Reading a Binding Surface: Single Swaps on a Three-Sided Patch

The surface covered by this binder is mostly greasy, with acidic residues around and within it. Two helices of the target supply one part, and a nearby loop with a large aromatic residue supplies the rest. The target is a PIN domain-containing protein, from a family best known for enzymes that cut RNA. The binder is a small helical protein of 85 residues. Every structure and every outcome below is a model's prediction, not a laboratory measurement.

Target sequence: MPTIVLDTNILVAALLRGGGSARTVVRACLTGQYLPVLGPALFAEYEEVLGREALFADAVLPANEREEVFNGFLHQCQWIEVFFGWRPNLPDEADNHLIELAIAAQADAIVTRNLRDVARGELKFPNLKVLTPEQCLEEFPCPR

Starting binder sequence: MDEFIEELKEKLKEAGMEEYADLVIEVIEAFVDKFGDDSLDPQSMDVMVELMRLLFRQAKKNGVGKNDIEELMNIFFQVFNKKKQ

The two are predicted to dock like this:
């Protein structure tokens, strides 16, 4: 079972649309086919971003169903303690928390569409893959 | 519950974060108010997730800085995970 770090934007995309690879990756997490990991920084980002109701004005799922999916996703996550003061050697602070979590969890992949910024960490950690949702489903096939 | 709260207070003291003791109590009280007296199961990941969500919301409401919120989450996880050994 692959262990993944799911970028917040992928979770948002899964909640906004009625299908697609982002939704399929989240379903794989909800069904226990992927192991999503969480730490304090990513959890805080999830809560802050998903609390922005304007972001979901055109979402396919109503607010109560989005909350149910989010809670179900959180309950599937393995919590990883990321020690305060651990220092990544990365130039772009915006995505440092994804790489820090992935290294601490020994994750198989970070799933994101922002490959350029996160891929700098991949060059330093050759066993860590940075994949789009489509690439993740190709690399780690799961039954639909 | 009293042991869970006392362990949280002890961890706050170890981290130099005793100023957040009242916040931590408010988080536990909010959990008990929402889910009932005997719902606090330290071995349940569902309980842990709900406590983390309440912690984040209460800490943000009280203007707690980002780094302290993250440390508080680690403290909650440490106390929770200790019971799983």
């Amino acid at each position: 079972m692959p262990t993944i770090v799911l970028d917040t934007n992928i979770l948002v995309a899964a909640l906004l649309r009625g299908g697609g690879s982002a939704r399929t990756v989240v379903r794989a997490c909800l069904t226990g086919q992927y192991l999503p990991v969480l730490g304090p920084a990513l959890f805080a980002e999830y809560e802050e971003v998903l609390g922005r109701e304007a972001l979901f004005a055109d979402a396919v799922l109503p607010a109560n169903e989005r909350e149910e999916v989010f809670n179900g996703f959180l309950h599937q996550c393995q919590w990883i303690e990321v020690f305060f003061g651990w220092r990544p050697n990365l130039p772009d602070e915006a995505d440092n928390h994804l790489i820090e979590l992935a290294i601490a969890a020994q994750a198989d992949a970070i799933v994101t569409r922002n490959l350029r910024d996160v891929a700098r960490g991949e060059l330093k950690f050759p066993n860590l893959k940075v994949l789009t949702p489509e690439q993740c489903l190709e690399e780690f096939p799961c039954p639909r | 519950m009293d042991e869970f709260i006392e362990e949280l207070k002890e961890k706050l003291k170890e981290a130099g974060m005793e100023e957040y003791a009242d916040l931590v109590i408010e988080v536990i009280e909010a959990f008990v108010d929402k889910f009932g007296d005997d719902s606090l199961d330290p071995q349940s990941m569902d309980v842990m997730v709900e406590l983390m969500r309440l912690l984040f919301r209460q800490a943000k409401k009280n203007g707690v800085g980002k780094n302290d919120i993250e440390e508080l989450m680690n403290i909650f996880f440490q106390v929770f995970n200790k019971k799983k050994q």

On the target, one helix offers Pro40, Ala41, Phe43, Ala44, Glu47 and Glu48. Further helical residues include Glu67, Phe70, Asn71, Leu74 and His75. The loop brings Trp79, Ile80, Glu81, Val82 and Phe83. The binder meets all this with its helices 3 and 4. In helix 3, binder Arg53 lies against target Phe43, Phe70 and Leu74 while pairing its positive charge with target Glu47 and Glu67. Binder Lys60 pairs with target Glu48. In helix 4, binder Glu70 and Met73 cover target Pro40 and its neighbors, while binder Asn74, Phe77 and Gln78 face the loop. The starting binder is the first reference. Each mutant carries one swap, and a swap is kept only if the mutant is predicted to bind better than the reference.

1. How does the Glu70 to Ile mutant bind the target compared with the reference? It is predicted to bind about as the reference does, so the swap is not kept. Position 70 is in helix 4, where the binder's Glu rests on target Pro40 and Ala41. Ile keeps Ala41 but loses Pro40. Elsewhere, binder Met45 gains contact with target Trp79, while Met73 loses Trp79 and Asn74 loses Glu81. A greasy side chain is plausible beside Ala41, but these mixed changes offer no clear net benefit.

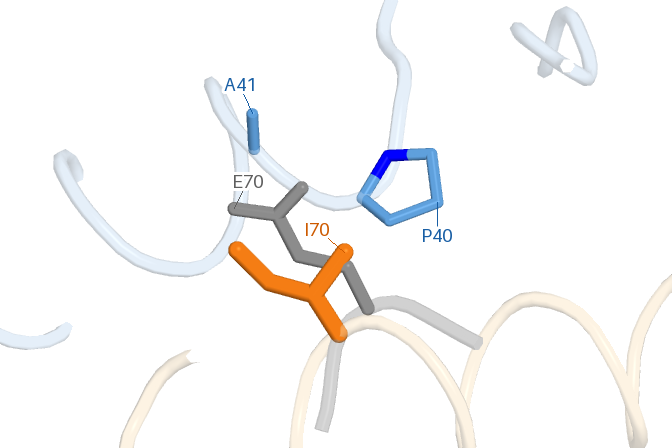
Close-up of the binder's Glu70 to Ile swap, with the old side chain in gray, the new one in orange, and target Pro40 and Ala41 in blue. Here and below, any dashes link polar atoms that lie close in one sampled model; the text counts only contacts that most of the models share.

2. Does the Met48 to Phe mutant still hold onto the target as well as before? Yes, and the prediction is that it holds on better; Phe48 joins the reference. Position 48 is in helix 3, where the binder's Met makes only slight contact with target Trp79. Phe settles firmly against that residue. An aromatic ring is a natural partner for another aromatic, which probably helps. Binder Glu50 also gains a hydrogen bond to target His75, and Phe56 gains contact with Glu48, while Asn74 loses Glu81.

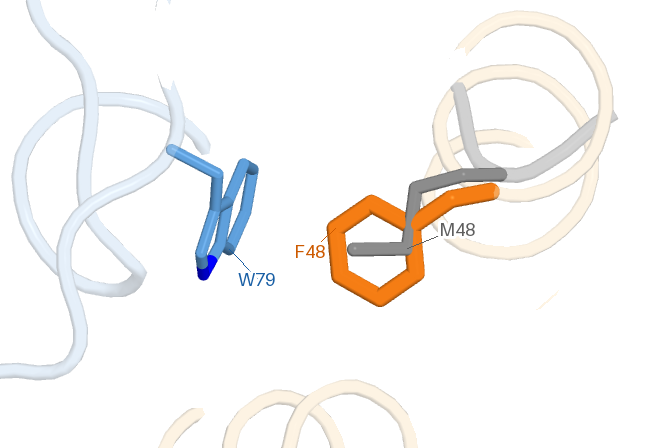
Close-up of the binder's Met48 to Phe swap, with target Trp79.

3. Does Phe48 to Asn make this binder a better binder? No, it is predicted to be a worse one, and Phe48 stays in the reference. The ring that covered target Trp79 is gone, and Asn makes no lasting contact with the target. Binder Glu50 also loses its hydrogen bond to His75. Arg53, Phe56 and Gln78 each pick up a contact, with target Glu47, Phe43 and Glu81 in turn, but these do not seem to make up for the loss. A small polar side chain is likely a poor cover for a large aromatic one.

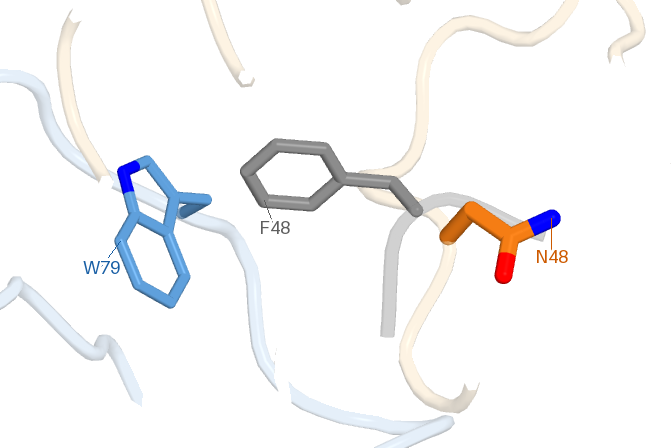
Close-up of the binder's Phe48 to Asn swap, with target Trp79.

4. Does the Asn74 to Gln mutant gain or lose affinity for the target compared with the reference? It is predicted to gain affinity, and Gln74 is carried forward. Position 74 is in helix 4, facing the loop. In the current reference, Asn makes only fleeting contact with target Pro40, Glu81 and Val82. Gln, longer but still an amide, makes a hydrogen bond to the backbone of Val82. That bond may contribute, but one new contact is thin evidence, and the cause of the gain stays open.

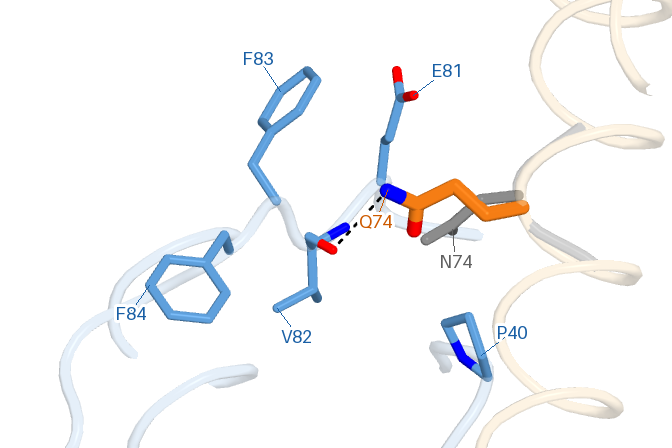
Close-up of the binder's Asn74 to Gln swap, with target Pro40, Glu81, Val82, Phe83 and Phe84.

5. Is Phe77 to Ile expected to increase the affinity of the binder for the target? Yes, an increase is expected, and Ile77 enters the reference. In helix 4, the binder's Phe lies against target Trp79 and Glu81. Ile keeps both and adds Pro40. The smaller aliphatic side chain may simply fit better between these residues. The surroundings shift as well: binder Met45 gains His75, Met73 gains Ala44 and Gln74 gains packing on Val82, while Asp46 and Val49 lose contact with His75 and Glu50 loses a hydrogen bond to Asn71.

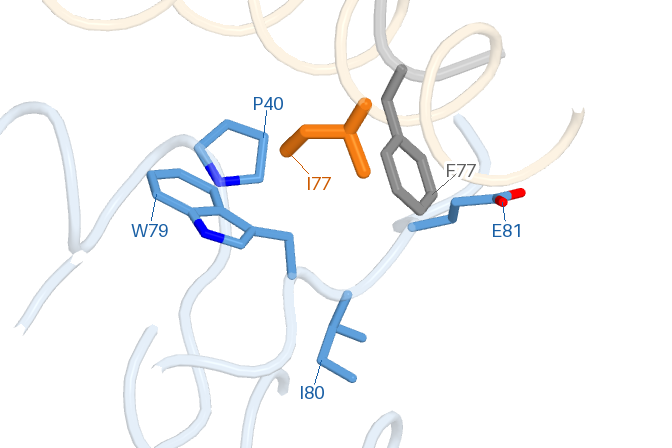
Close-up of the binder's Phe77 to Ile swap, with target Pro40, Trp79, Ile80 and Glu81.

6. How does the Glu71 to Gln mutant bind the target compared with the reference? It is predicted to bind much as the reference does, and Glu71 stays. Position 71 is in helix 4, but neither the binder's Glu nor its Gln replacement makes a lasting contact with the target. The swap removes a negative charge while keeping nearly the same size. With no partner on the target to feel that change, a flat result is unsurprising.

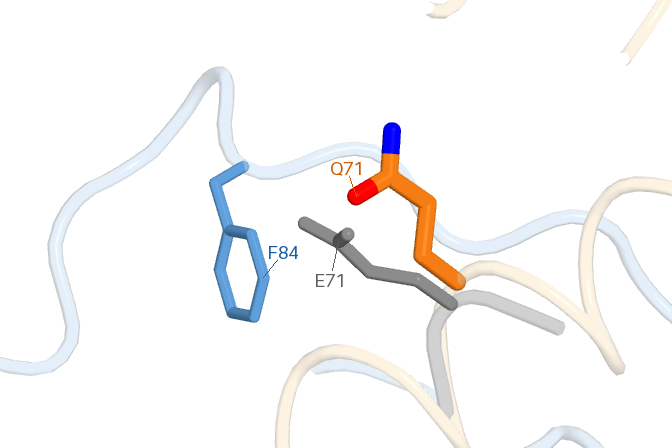
Close-up of the binder's Glu71 to Gln swap, with target Phe84.

7. Does the Gln78 to Met mutant still hold onto the target as well as before? Yes, about as well, by prediction, so the reference keeps Gln78. This helix 4 residue rests against target Glu81 in the reference, and Met does the same. Met gives up the amide's ability to form hydrogen bonds, but in this reference Gln78 is not making one to the target. That probably explains why a polar side chain and a greasy one of similar length come out level here.

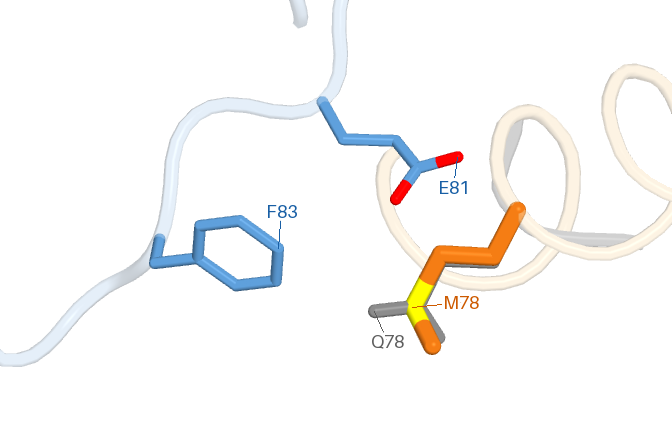
Close-up of the binder's Gln78 to Met swap, with target Glu81 and Phe83.

8. Does Ile77 to Thr make this binder a better binder? No, it is predicted to be a far worse one, and Ile77 remains. Ile reaches target Pro40, Trp79 and Glu81 from helix 4; Thr keeps only Trp79. Thr is also branched, but it is smaller and carries a hydroxyl group. The likely cost is greasy surface lost against Pro40 and Trp79, with no new hydrogen bond to the target to offset it.

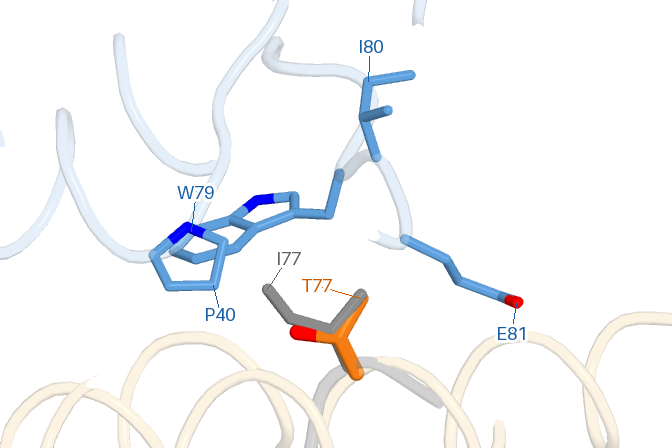
Close-up of the binder's Ile77 to Thr swap, with target Pro40, Trp79, Ile80 and Glu81.

9. Does the Ala15 to Tyr mutant gain or lose affinity for the target compared with the reference? It is predicted to lose a great deal of affinity, and Ala15 stays. Position 15 is in helix 1, and neither side chain there makes a lasting contact with the target. At the interface, binder Phe56 gains Phe43 and Arg57 gains a salt bridge with Glu47, while Met73 loses Ala44 and Gln74 loses its packing on Val82. These contacts do not explain so large a drop. Tyr is far bulkier than Ala, so it may disturb the binder's own structure.

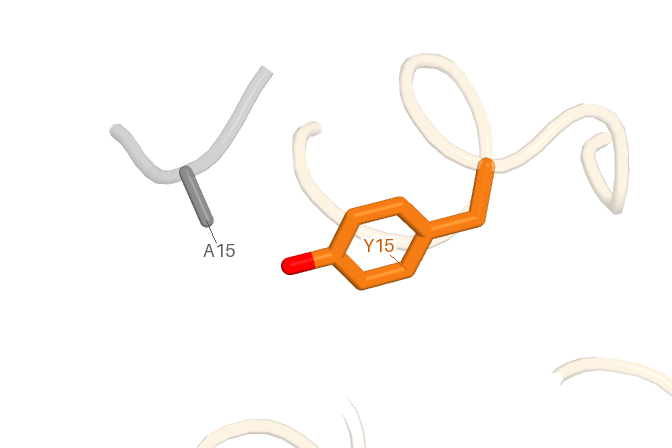
Close-up of the binder's Ala15 to Tyr swap, with the old binder laid onto the new pose and no target residue near enough to be drawn.

10. Is Glu71 to Asn expected to increase the affinity of the binder for the target? No; no real change is expected, and the reference is untouched. As with Gln at this helix 4 position, Asn makes no lasting contact with the target. Binder Asn81 does lose its hydrogen bond to target Glu81 in this mutant, yet the predicted binding holds. That bond therefore seems dispensable on its own, and position 71 appears tolerant of losing its charge.

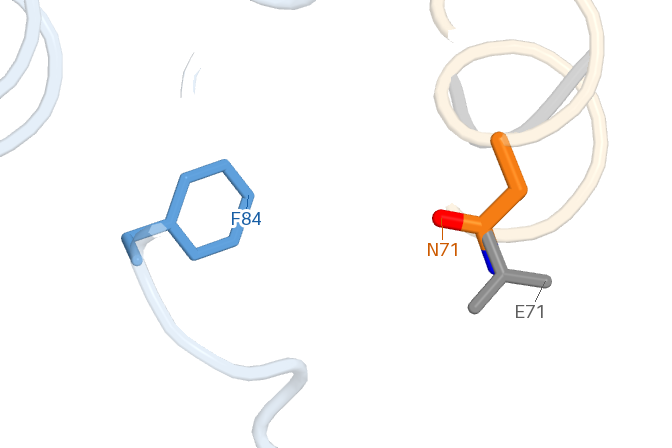
Close-up of the binder's Glu71 to Asn swap, with target Phe84.

11. How does the Gln74 to Gly mutant bind the target compared with the reference? It is predicted to bind about equally well, so Gln74 stays. Gln packs on target Glu81 and Val82 and makes a hydrogen bond to the backbone of Val82. Gly has no side chain to do either, and it only grazes Pro40, Glu81 and Phe83. Binder Ile77 gains contact with Ile80, which may compensate in part. The result also warns against crediting the earlier gain from Gln to its hydrogen bond.

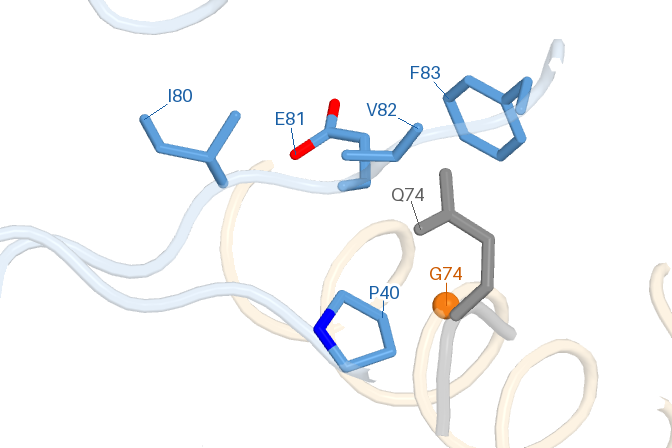
Close-up of the binder's Gln74 to Gly swap, with target Pro40, Ile80, Glu81, Val82 and Phe83.

12. Does the Met52 to Leu mutant still hold onto the target as well as before? No, the prediction is that it holds on less well, and Met52 is retained. Position 52 is in helix 3, where both Met and Leu lie against target Phe43 and Trp79. Binder Asp46 and Val49 even gain contact with His75. The contacts therefore do not account for the loss. Both side chains are greasy, but Leu is shorter and branched, so it may fill the space less well.

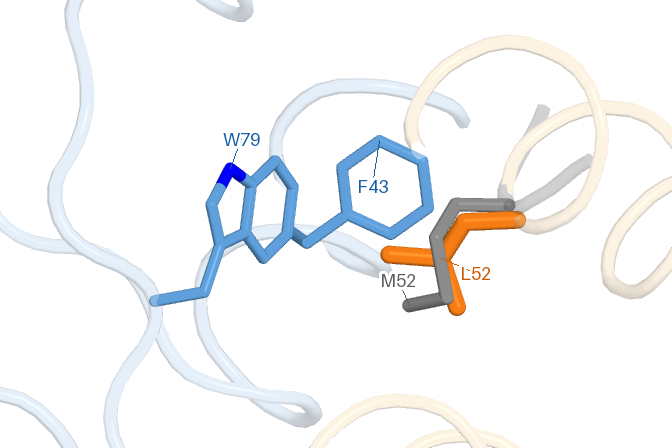
Close-up of the binder's Met52 to Leu swap, with target Phe43 and Trp79.

13. Does Phe56 to Lys make this binder a better binder? No, a worse one is predicted, and Phe56 stays. This helix 3 residue lies against target Ala44, Glu47 and Glu48. Lys keeps contact with Ala44 and Glu47 and forms a salt bridge with Glu48, a sensible match of opposite charges. Binder Arg53, however, loses its contact with Leu74. The new charge pair apparently does not repay what goes with the greasy aromatic ring.

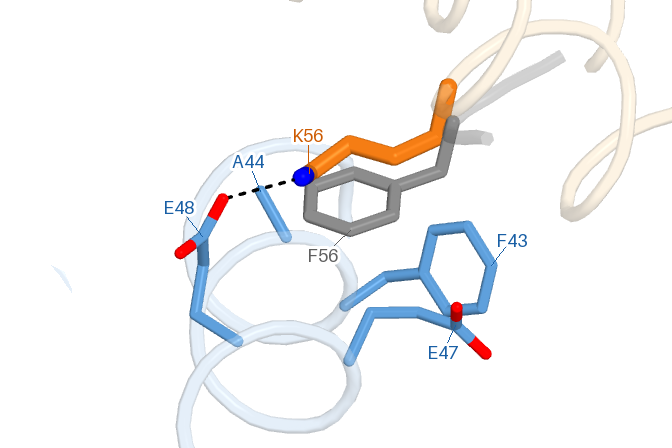
Close-up of the binder's Phe56 to Lys swap, with target Phe43, Ala44, Glu47 and Glu48.

14. Does the Asn81 to Arg mutant gain or lose affinity for the target compared with the reference? It is predicted to lose affinity, and Asn81 is kept. Near the end of helix 4, the binder's Asn makes hydrogen bonds to the backbone of target Trp79 and to Glu81. Arg makes no lasting contact, even though its positive charge could in principle suit Glu81. Binder Gln78 gains a hydrogen bond to Glu81, but losing the bond to Trp79 probably matters more.

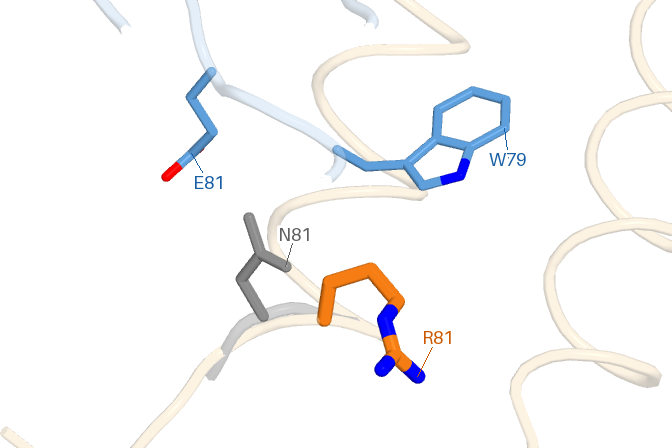
Close-up of the binder's Asn81 to Arg swap, with target Trp79 and Glu81.

15. Is Phe56 to Tyr expected to increase the affinity of the binder for the target? No; hardly any change is expected, and Phe56 remains. Tyr still covers target Ala44 and Glu47 from helix 3, though it loses Glu48, and binder Lys60 loses its salt bridge with that same Glu48. Tyr differs from Phe by one hydroxyl group. Keeping the aromatic ring is a likely reason that this mutant holds level where Lys does not.

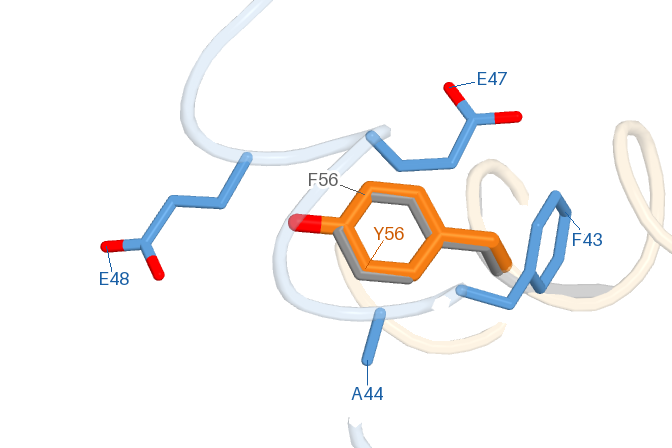
Close-up of the binder's Phe56 to Tyr swap, with target Phe43, Ala44, Glu47 and Glu48.

16. How does the Asn81 to His mutant bind the target compared with the reference? It is predicted to bind more weakly, so Asn81 stays. His can form hydrogen bonds, but here it makes none to the target and only brushes Trp79. Both of Asn's bonds, to the Trp79 backbone and to Glu81, are gone. Binder Gln78 again gains a hydrogen bond to Glu81, as it does with Arg at position 81, and again this does not appear to be enough.

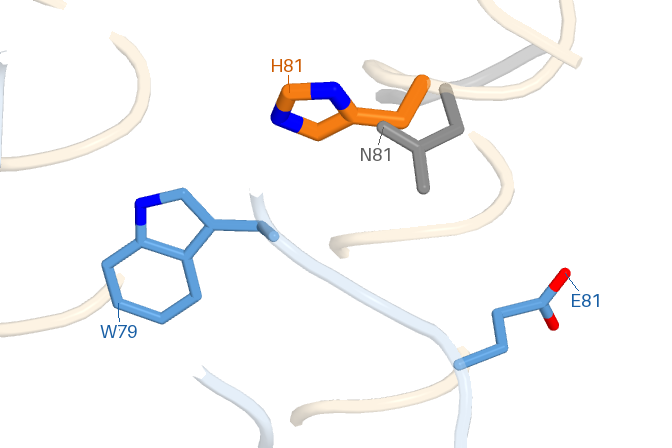
Close-up of the binder's Asn81 to His swap, with target Trp79 and Glu81.

17. Does the Asn67 to Gln mutant still hold onto the target as well as before? Yes, about as well, by prediction, and the reference keeps Asn67. At this helix 4 position, neither Asn nor Gln makes a lasting contact with the target. The swap lengthens the side chain but leaves its amide in place. Binder Asn81 loses its hydrogen bond to target Glu81, again without a predicted penalty, while its bond to the Trp79 backbone remains.

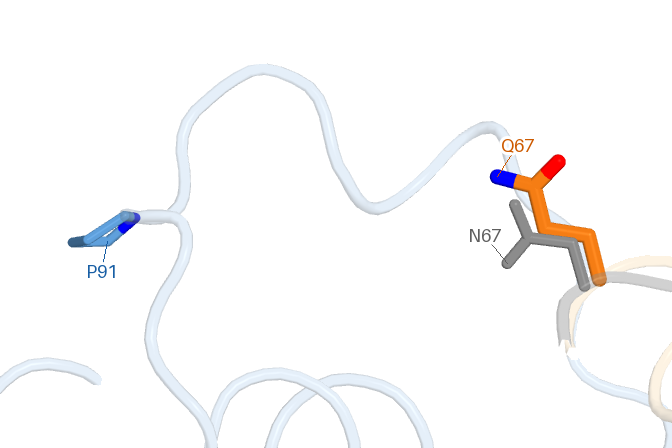
Close-up of the binder's Asn67 to Gln swap, with target Pro91.

18. Does Phe48 to Val make this binder a better binder? No, it is predicted to be a worse one, and Phe48 holds its place. Val still touches target Trp79 from helix 3, so contact alone does not settle the matter. Val is greasy but much smaller than Phe and has no ring, so it likely covers less of the Trp. Binder Asn81 also loses its hydrogen bond to Glu81, though that loss appears harmless in other mutants.

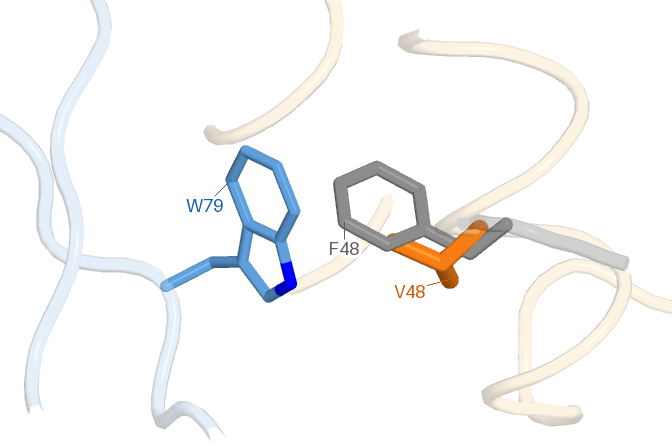
Close-up of the binder's Phe48 to Val swap, with target Trp79.

19. Does the Phe48 to Met mutant gain or lose affinity for the target compared with the reference? It is predicted to lose a great deal of affinity, and Phe48 stays. This swap restores the starting residue, now beside Gln74 and Ile77. Met packs on target Trp79, but it lacks the aromatic ring. Binder Asp46 gains contact with His75, while Met73 loses Ala44 and Asn81 loses its hydrogen bonds to both the Trp79 backbone and Glu81. The lost ring and the lost bonds may both contribute.

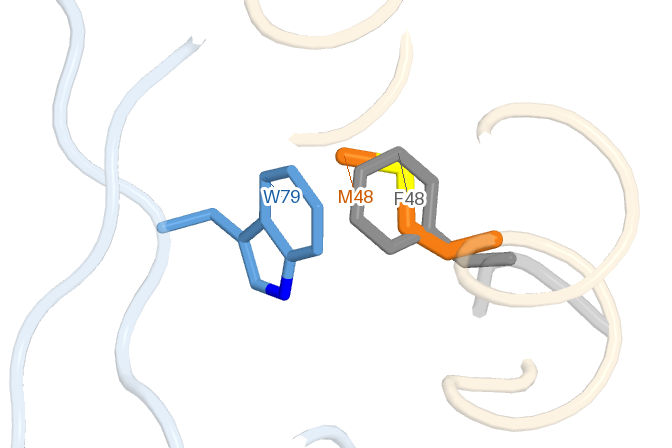
Close-up of the binder's Phe48 to Met swap, with target Trp79.

The overall best is the last reference, which carries Met48 to Phe, Asn74 to Gln and Phe77 to Ile. It is predicted to bind far more tightly than the starting binder, and its modelled interface is a confident one.

Final binder sequence: MDEFIEELKEKLKEAGMEEYADLVIEVIEAFVDKFGDDSLDPQSMDVFVELMRLLFRQAKKNGVGKNDIEELMQIFIQVFNKKKQ

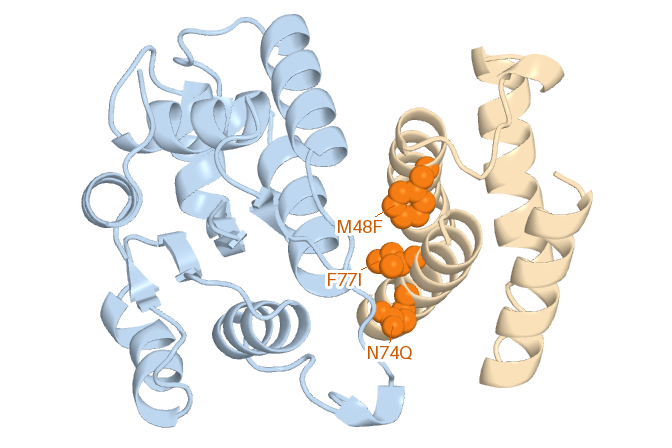
The whole final complex, with the target in pale blue, the binder in pale orange, and the side chains that differ from the start shown as orange spheres.

What does this target want from a binder? The predictions favor a large aromatic side chain at binder position 48, against target Trp79: Phe is favored over Met, Val and Asn there. At position 77, they favor a greasy, branched side chain that touches Pro40, Trp79 and Glu81. Ile does better than Phe, and the smaller, more polar Thr does much worse. Position 52 favors Met over Leu, though the contacts do not show why. Position 56 favors an aromatic ring, Phe or Tyr, over the charged Lys.

Polar contacts need more care. Asn81 is favored over Arg and His, most likely for its hydrogen bond to the Trp79 backbone, since losing only the bond to Glu81 leaves some mutants level. At position 74, Gln improves on Asn, yet Gly matches Gln, so the benefit of the hydrogen bond to Val82 remains uncertain. Arg53 and Lys60 pair with the target's acidic residues and look well matched, but neither was varied, so their weight is untested.

Positions 67, 71 and 78 tolerate the swaps tried, as does position 70 in the starting binder, so they promise little gain. The things to avoid are small or polar side chains against Trp79, a charge in place of the ring at position 56, and a bulky residue at position 15, which can cost predicted affinity without touching the target at all.